# A nanobody against a Sphingomonadales PqqD family protein

Target, a PqqD family protein from Sphingomonadales: MTIESECTIRKSENFVETVVDEELVLMHIVDGRFYALKDTGRHAWKLLDEHARFGDLVEAVCGDYDVSEKTCREELGRLFDDLRERTLVSIDC

Starting nanobody, numbered sequentially rather than by an antibody scheme: EVQLQASGGGFVQPGGSLRLSCAASGSISSLFIVGWFRQAPGKEREFVSAIFNSKKTVSYYADSVKGRFTISRDNSKNTVYLQMNSLRAEDTATYYCAPLQSLSDESGYRYWGQGTQVTVSS

Predicted structure:
């Protein structure tokens, strides 16, 4: 699935965040199922606190890495699509 | 496949304390996160507390038990504990311990075991 620059991404409120070693662990407050984020995924998750537009997130993340915008956009799109499938975020286009 | 079995429940008056034990069929240190859950009659099972197997011990508590319950791990005894203080009637439930399930794991079923009954009544 391709996420367009104008799509907005928001964190789900049913998870709590805990930093464990070098990972960010998200735990569902009702059933305790979890998901761990590290490296770029953890960084992108933090930036959702400051940016909702996918285009803004791409600019913010890709400025920190030595990769093409196309590659960065594709990798972030895959990450957020995975998070949506796991109900960690919602995406409104 | 490490299975966990809860024990140590009983009858206690409001304001009392109990310590539950969670014994593992294999090494408990091989599990990333061990959690305590509880289920009262007619209610859905709910997440109570968790302890991580991490360099620095990290723990989580549901809001309803924060400040009253303490989770701990003793690797030499291959056991996780739940110390429950200031118990209230609403803590009455069957308590279970289990490894937390990752959202990345599509295998499905979680083994709960028998659990251990905690009854808080005057």
């Amino acid at each position: 699935m391709t996420i367009e620059s104008e799509c907005t991404i928001r964190k789900s409120e049913n998870f709590v965040e805990t930093v464990v070693d070098e990972e960010l662990v998200l735990m569902h407050i009702v059933d305790g199922r979890f998901y761990a984020l590290k490296d770029t995924g953890r960084h992108a998750w933090k930036l959702l606190d400051e940016h909702a537009r996918f285009g803004d997130l791409v600019e913010a993340v890709c400025g920190d890495y030595d990769v093409s915008e196309k590659t960065c956009r594709e990798e972030l799109g895959r990450l957020f699509d995975d998070l949506r499938e796991r109900t960690l975020v919602s995406i409104d286009c | 496949e490490v299975q966990l079995q809860a024990s140590g429940g009983g009858f206690v008056q409001p304001g009392g304390s109990l310590r539950l034990s969670c014994a593992a069929s294999g090494s408990i240190s091989s599990l990333f996160i061990v959690g305590w859950f509880r289920q009262a009659p007619g209610k859905e099972r709910e997440f109570v507390s968790a302890i991580f197997n991490s360099k620095k011990t990290v723990s989580y508590y549901a809001d309803s038990v924060k400040g009253r319950f303490t989770i701990s791990r003793d690797n030499s005894k291959n056991t996780v504990y739940l110390q429950m203080n200031s118990l209230r009637a609403e803590d009455t439930a069957t308590y279970y311990c289990a490894p937390l399930q990752s959202l990345s794991d599509e295998s499905g079923y979680r083994y709960w075991g028998q659990g251990t009954q905690v009854t808080v009544s005057s």

All structures and binding outcomes here are computed predictions, not measurements.

## CDR3 and the target's Phe34 strand

The first mutant changes the binder's Gln101 to Met, Leu103 to Glu and Ser104 to Glu. Gln101 and Leu103 hydrogen-bond to the backbone of target Phe34, Leu103 also packs against target Phe15, Arg33, Phe34, Tyr35 and Arg86, and Ser104 grazes the last two. The mutant ranks worse than the starting design, which remains the reference. The bonds to Phe34 survive, but Glu103 loses Phe15, suggesting that a charge suits this partly aromatic patch poorly.

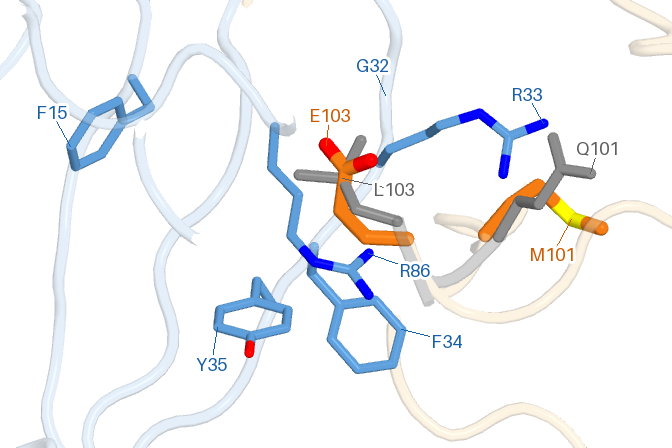
Leu103 to Glu and Gln101 to Met near target Phe15, Phe34 and Arg86, with old side chains gray, new ones orange and target residues blue. The close-ups each come from a single predicted structure, whose polar contacts are dashed; the discussion ignores those that don't recur across predictions.

Next come Ser102 to Asn, Ser104 to Tyr and Asp105 to Tyr. Ser102 rests on target Phe34, while the other two make little contact. The calculation strongly disfavors this combination and cannot place it reliably. The added rings may crowd the loop.

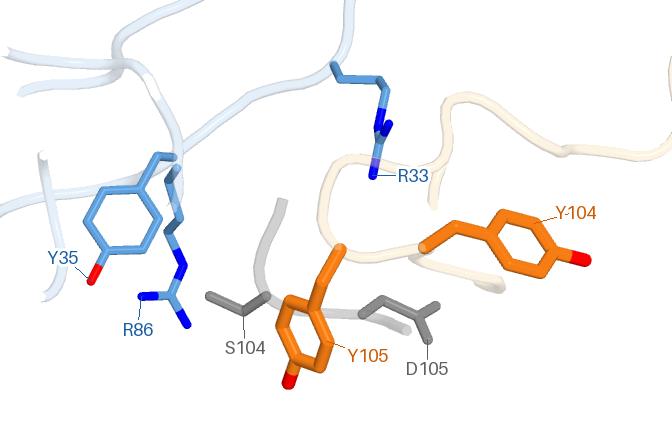
Ser104 to Tyr and Asp105 to Tyr, overlaid on the reference pose near target Arg33, Tyr35 and Arg86.

Val58 to Ile, in CDR2, is paired with Leu100 to Asn. The original residues touch target Val20 and Phe34, respectively. Predicted binding is much weaker, with no dependable pose. Polar Asn is plausibly a poor partner for the phenyl ring, though Ile58 may contribute.

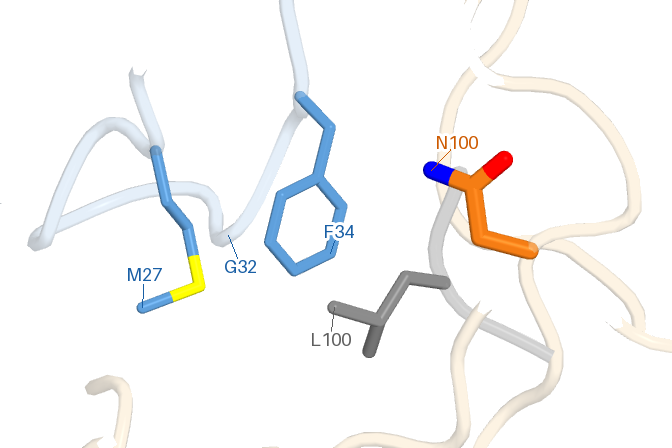
Leu100 to Asn beside target Met27, Gly32 and Phe34.

Another mutant combines Ser54 to Ile, Gln101 to Tyr and Ser102 to Ile. Ser54 brushes target Val20 and Asp21, while Gln101 and Ser102 lie along target Arg33 and Phe34. It ranks far worse, and its placement is uncertain. Every side chain grows, so crowding is one possibility.

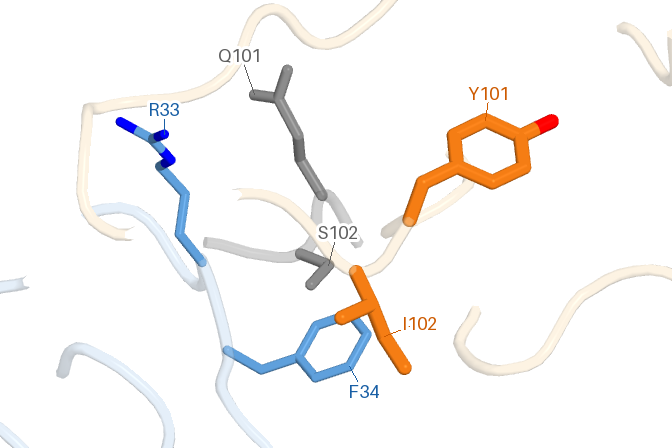
Ser102 to Ile and Gln101 to Tyr, overlaid on the reference pose near target Arg33 and Phe34.

## CDR2, the target's Asp21 loop and the adjoining sheet

Ser54 to Arg and Ser104 to Ala replace serines at the margins, near target Asp21 and Tyr35, respectively. The result is a much poorer predicted binder without a settled pose. Such light contacts do not explain the drop; the serines might help shape their loops.

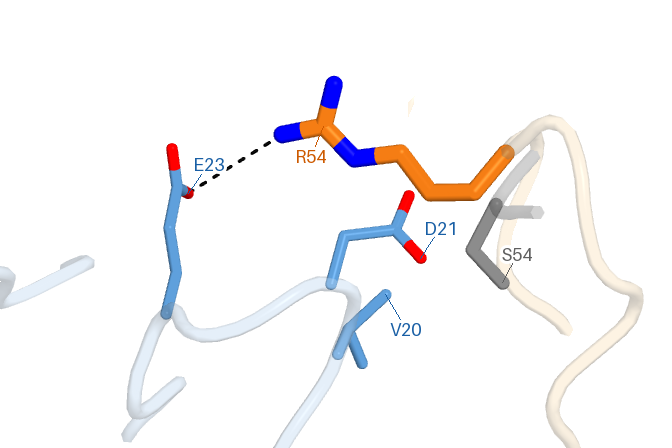
Ser54 to Arg near target Val20, Asp21 and Glu23.

Ile33 to Ala shortens a CDR1 residue touching target Phe34, and Lys55 to Arg alters one whose backbone hydrogen-bonds to target Asp21. This mutant ranks better and becomes the reference. Ala33 leaves the interface, Arg55 keeps the bond and adds packing against Asp21, and framework Phe47 gains packing on target Val30. Arginine's broad, positive tip may suit the acidic loop, but neither substitution is tested alone.

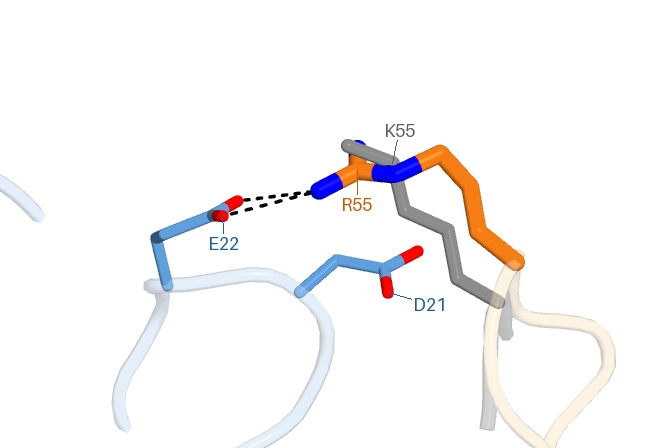
Lys55 to Arg beside target Asp21 and Glu22.

On that background come Arg55 to Gln, Lys56 to Arg and Ser102 to Trp. Arg55 holds target Asp21, Lys56 skims it, and Ser102 touches target Phe34. The mutant is predicted to bind more weakly. Trp102 extends to target Tyr35 and Ala36, but Gln55 nearly lets go of Asp21 and Arg56 does not take over, a loss that may outweigh the extra packing.

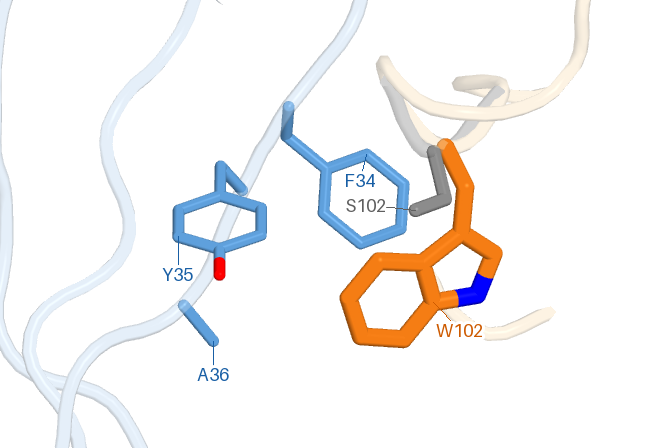
Ser102 to Trp against target Phe34, Tyr35 and Ala36.

Val58 to Thr, Leu100 to Met and Tyr109 to Glu follow. Val58 touches target Val20, Leu100 lies on target Gly32 and Phe34, and Tyr109 has no lasting contact. The calculation favors this set, which is carried forward as the reference. Thr58 keeps Val20, Met100 additionally reaches target Met27, and Glu109 stays unengaged. In the framework, Tyr60 gains target Thr18 while Phe47 releases target Val30. Flexible methionine may fit the hydrophobic sheet more fully, although the credit cannot be divided.

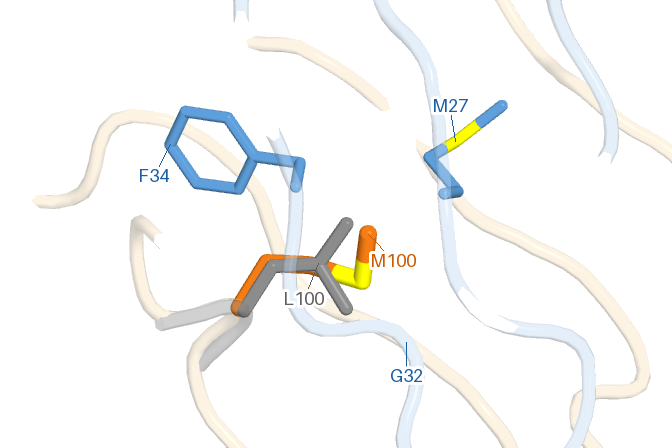
Leu100 to Met among target Met27, Gly32 and Phe34.

The next substitutions are Phe52 to Met, Thr58 to Arg and Ser102 to Asp. Phe52 covers target Thr18, Val20 and Met27, while Thr58 and Ser102 touch target Val20 and Phe34. Together they are predicted to be severely damaging, leaving no trustworthy pose. Removing a ring and placing charges beside nonpolar residues could both hurt.

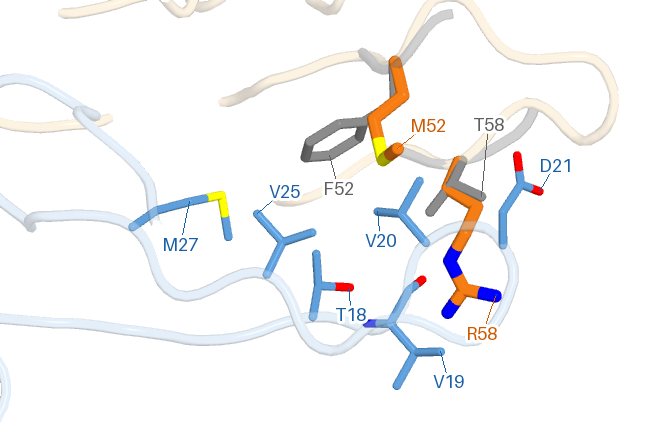
Phe52 to Met and Thr58 to Arg, overlaid on the reference pose near target Thr18, Val20 and Met27.

## Around the target's Asp31, Arg33 and Phe34

Phe32 to Asn replaces a binder ring resting on target Phe34, while Gly108 to Asp changes a position with no stable contact. The pair ranks worse. Asn32 disengages, and Asp108 meets target Arg33 but also approaches target Asp31. Lost aromatic packing and repulsion between the aspartates are both plausible causes.

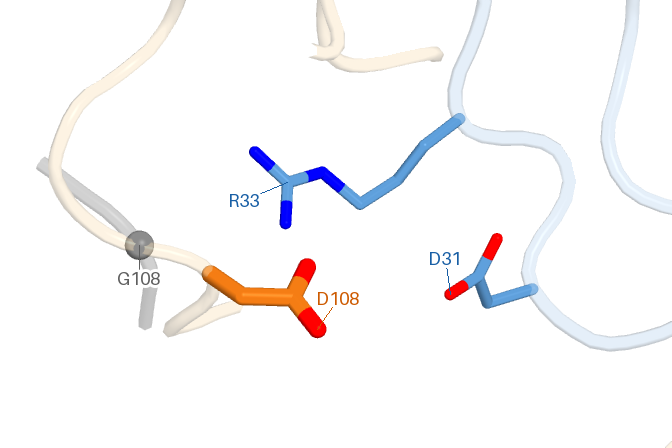
Gly108 to Asp near target Asp31 and Arg33.

Phe52 to Leu is combined with Gln101 to Val and Gly108 to Trp. Phe52 spans the target sheet around Val20, Gln101 bonds to the backbone of target Phe34, and Gly108 is free. Binding is predicted to be far weaker, and the arrangement is unresolved. Leucine may cover too little of the sheet, or tryptophan may distort CDR3.

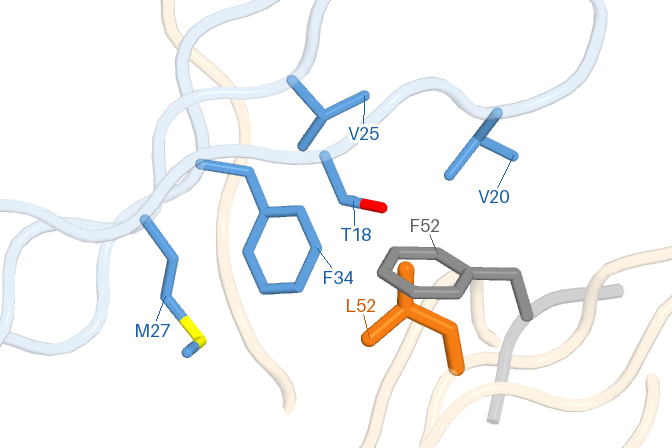
Phe52 to Leu near target Thr18, Val20, Val25, Met27 and Phe34.

Phe32 to Gln and Leu103 to Ile both involve residues touching target Phe34; in this reference, Leu103 also reaches target Leu88 and hydrogen-bonds through its backbone to target Arg86. The mutant is strongly disfavored. Gln32 still touches Phe34, but Ile103 loses Leu88 and the Arg86 bond. Branching nearer the backbone may spoil the fit, and losing the binder's ring may add to the cost.

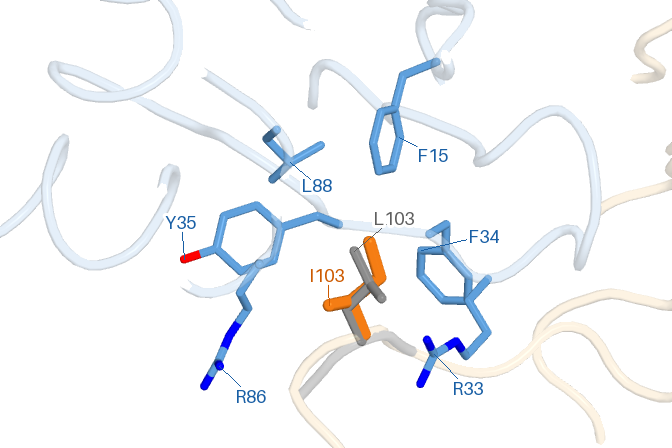
Leu103 to Ile among target Phe15, Phe34, Tyr35, Arg86 and Leu88.

## Along the target's Thr18, Val20 and Asp21

Arg55 to Gly and Thr58 to Asn change the binder's contacts with target Asp21 and Val20. This mutant ranks far below the reference. Gly55 hardly reaches Asp21, Asn58 leaves Val20, and Phe52 loses target Thr18, suggesting that CDR2 has loosened as a whole.

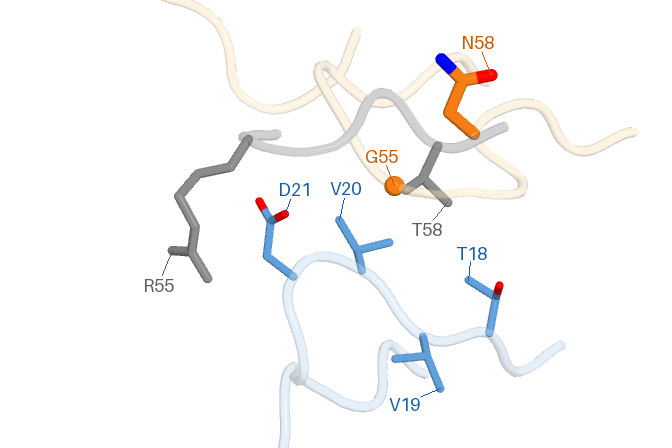
Thr58 to Asn and Arg55 to Gly beside target Thr18, Val20 and Asp21.

Thr58 to Tyr comes with Gln101 to Trp and Arg110 to His. Thr58 touches target Val20, Gln101 pairs with the backbone of target Phe34, and Arg110 bonds to the backbone of target Asp31, close to the like-charged target Arg33. The result is a poorer predicted binder. Tyr58 adds a hydrogen bond to target Asp21 and Arg55 forms a salt bridge there, but His110 loses the Asp31 bond. That loss may matter; the contacts alone do not settle it.

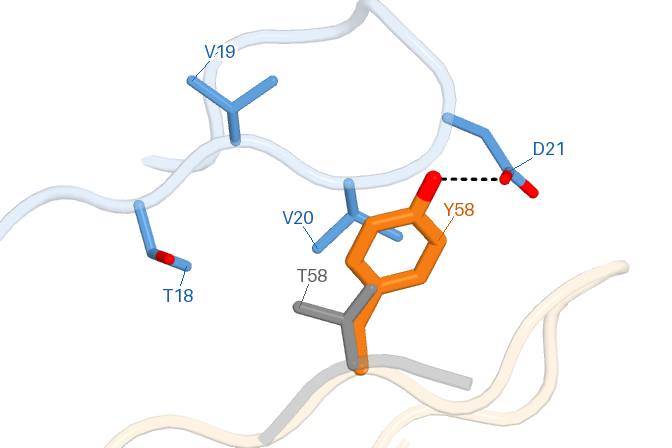
Thr58 to Tyr beside target Thr18, Val19, Val20 and Asp21.

Phe52 to Leu returns, now with Ser102 to Asn and Arg110 to Phe. The original residues engage the target's Val20 patch, Phe34 and Asp31, respectively. The calculation strongly disfavors the mutant and finds no convincing placement. Phenylalanine cannot supply arginine's side-chain hydrogen bond, and Leu52 may again leave the sheet poorly covered.

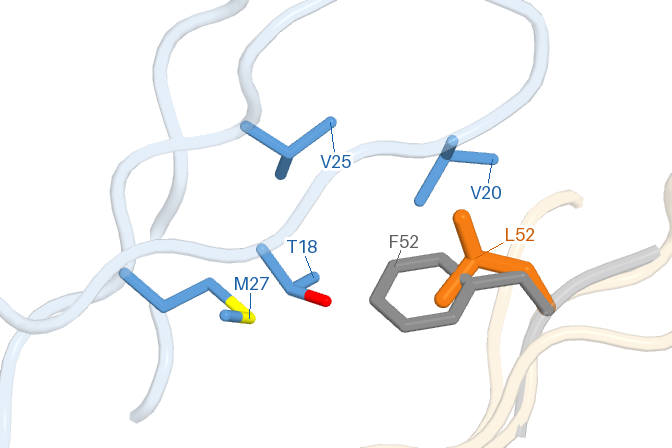
Phe52 to Leu, overlaid on the reference pose near target Thr18, Val20, Val25 and Met27.

## CDR1 and CDR2 across the target's sheet

Phe32 to Met, Ser54 to Gly and Ser104 to Asp alter a binder contact with target Phe34 and marginal ones near target Asp21 and Tyr35. The mutant ranks much worse. Met32 retains Phe34 and Asp104 packs on Tyr35, but Phe52 trades target Thr18 for Val25 and framework Glu44 loses target Val30. The nanobody may sit slightly differently.

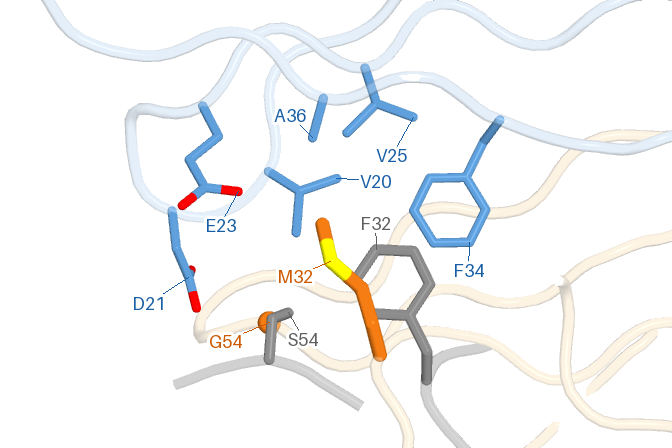
Phe32 to Met and Ser54 to Gly near target Asp21, Val25 and Phe34.

Phe32 to Glu and Gln101 to Phe change the binder residues that meet the ring and backbone of target Phe34, respectively. They are predicted to be very damaging. Both contacts persist, yet Phe52 loses target Thr18 and Phe47 loses target Gly32. A carboxylate is probably a poor replacement for aromatic packing, and Phe101 gains no contact in return.

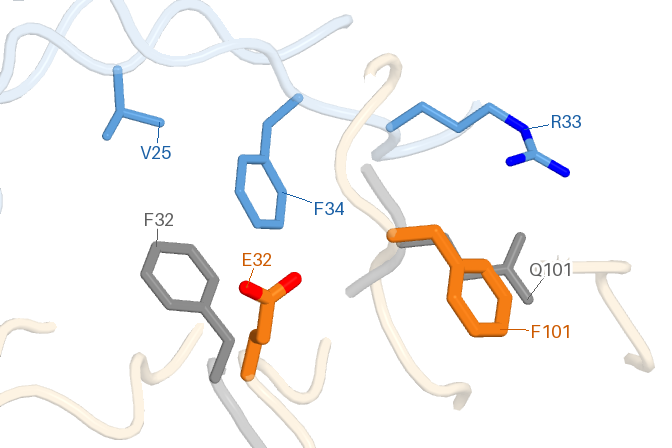
Gln101 to Phe and Phe32 to Glu near target Val25, Arg33 and Phe34.

Within CDR2, Phe52 to Tyr, Arg55 to Val and Thr58 to Ile alter residues covering target Thr18, Val20, Asp21 and Met27. Predicted binding weakens greatly. Ile58 keeps Val20, but Tyr52 gives up Thr18 and Met27 for target Val25, and Val55 loses the Asp21 bond. The added hydroxyl may displace the ring just as the loop loses its polar anchor.

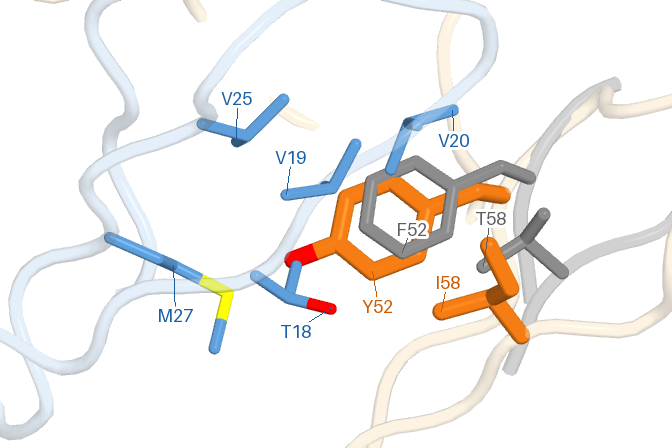
Phe52 to Tyr and Thr58 to Ile over target Thr18, Val20, Val25 and Met27.

Ser54 to His, Arg55 to Asp and Gly108 to Gln change a residue grazing target Asp21, one bonded to it and one without steady contact. This mutant ranks far worse and has no reliable pose. Repulsion between Asp55 and the target's acidic loop is a likely contributor.

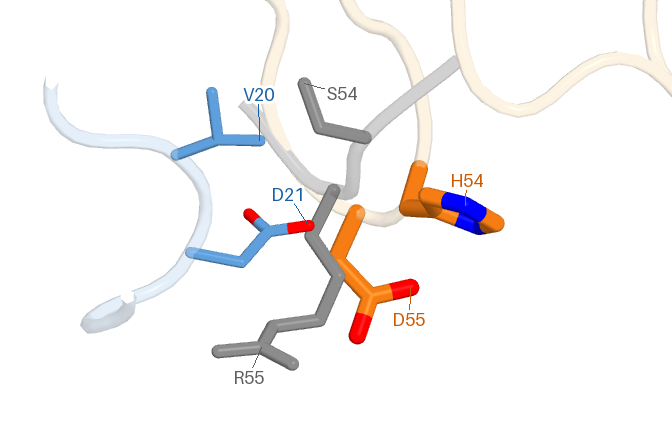
Ser54 to His and Arg55 to Asp near target Val20 and Asp21.

## What the target asks of a binder

The best design carries Ile33 to Ala, Lys55 to Arg, Val58 to Thr, Leu100 to Met and Tyr109 to Glu. It ranks far better than the start, and its interface is predicted with confidence.

Final sequence: EVQLQASGGGFVQPGGSLRLSCAASGSISSLFAVGWFRQAPGKEREFVSAIFNSRKTTSYYADSVKGRFTISRDNSKNTVYLQMNSLRAEDTATYYCAPMQSLSDESGERYWGQGTQVTVSS

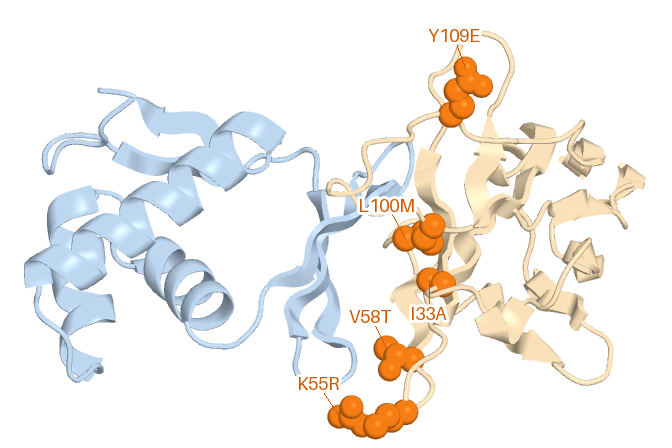
The final complex, with the target pale blue, the binder pale orange and the substituted side chains as orange spheres.

Because substitutions always come in groups, preferences at single positions are inferences. The predictions favor broad hydrophobic coverage of the target's sheet, from Val16 and Val20 to Met27 and Phe34. The binder supplies this through aromatic Phe32, Phe47, Phe52 and Tyr60, flexible Met100 and compact Thr58.

In CDR3, they favor backbone pairing with target Phe34 through Gln101 and Leu103, with leucine's particular shape fitting among target Phe15, Tyr35, Arg86 and Leu88. At the edges, they favor a long, basic residue at binder position 55 beside target Asp21, and Arg110 bonded to the backbone of target Asp31.

The calculations argue against replacing the binder's Phe32 or Phe52, adding acids near target Asp21 or Asp31, or putting polar groups at binder positions 100 and 103. Enlarging binder Gln101 or the serines at 54, 102 and 104 never appears in a favored mutant, even when it creates new contacts.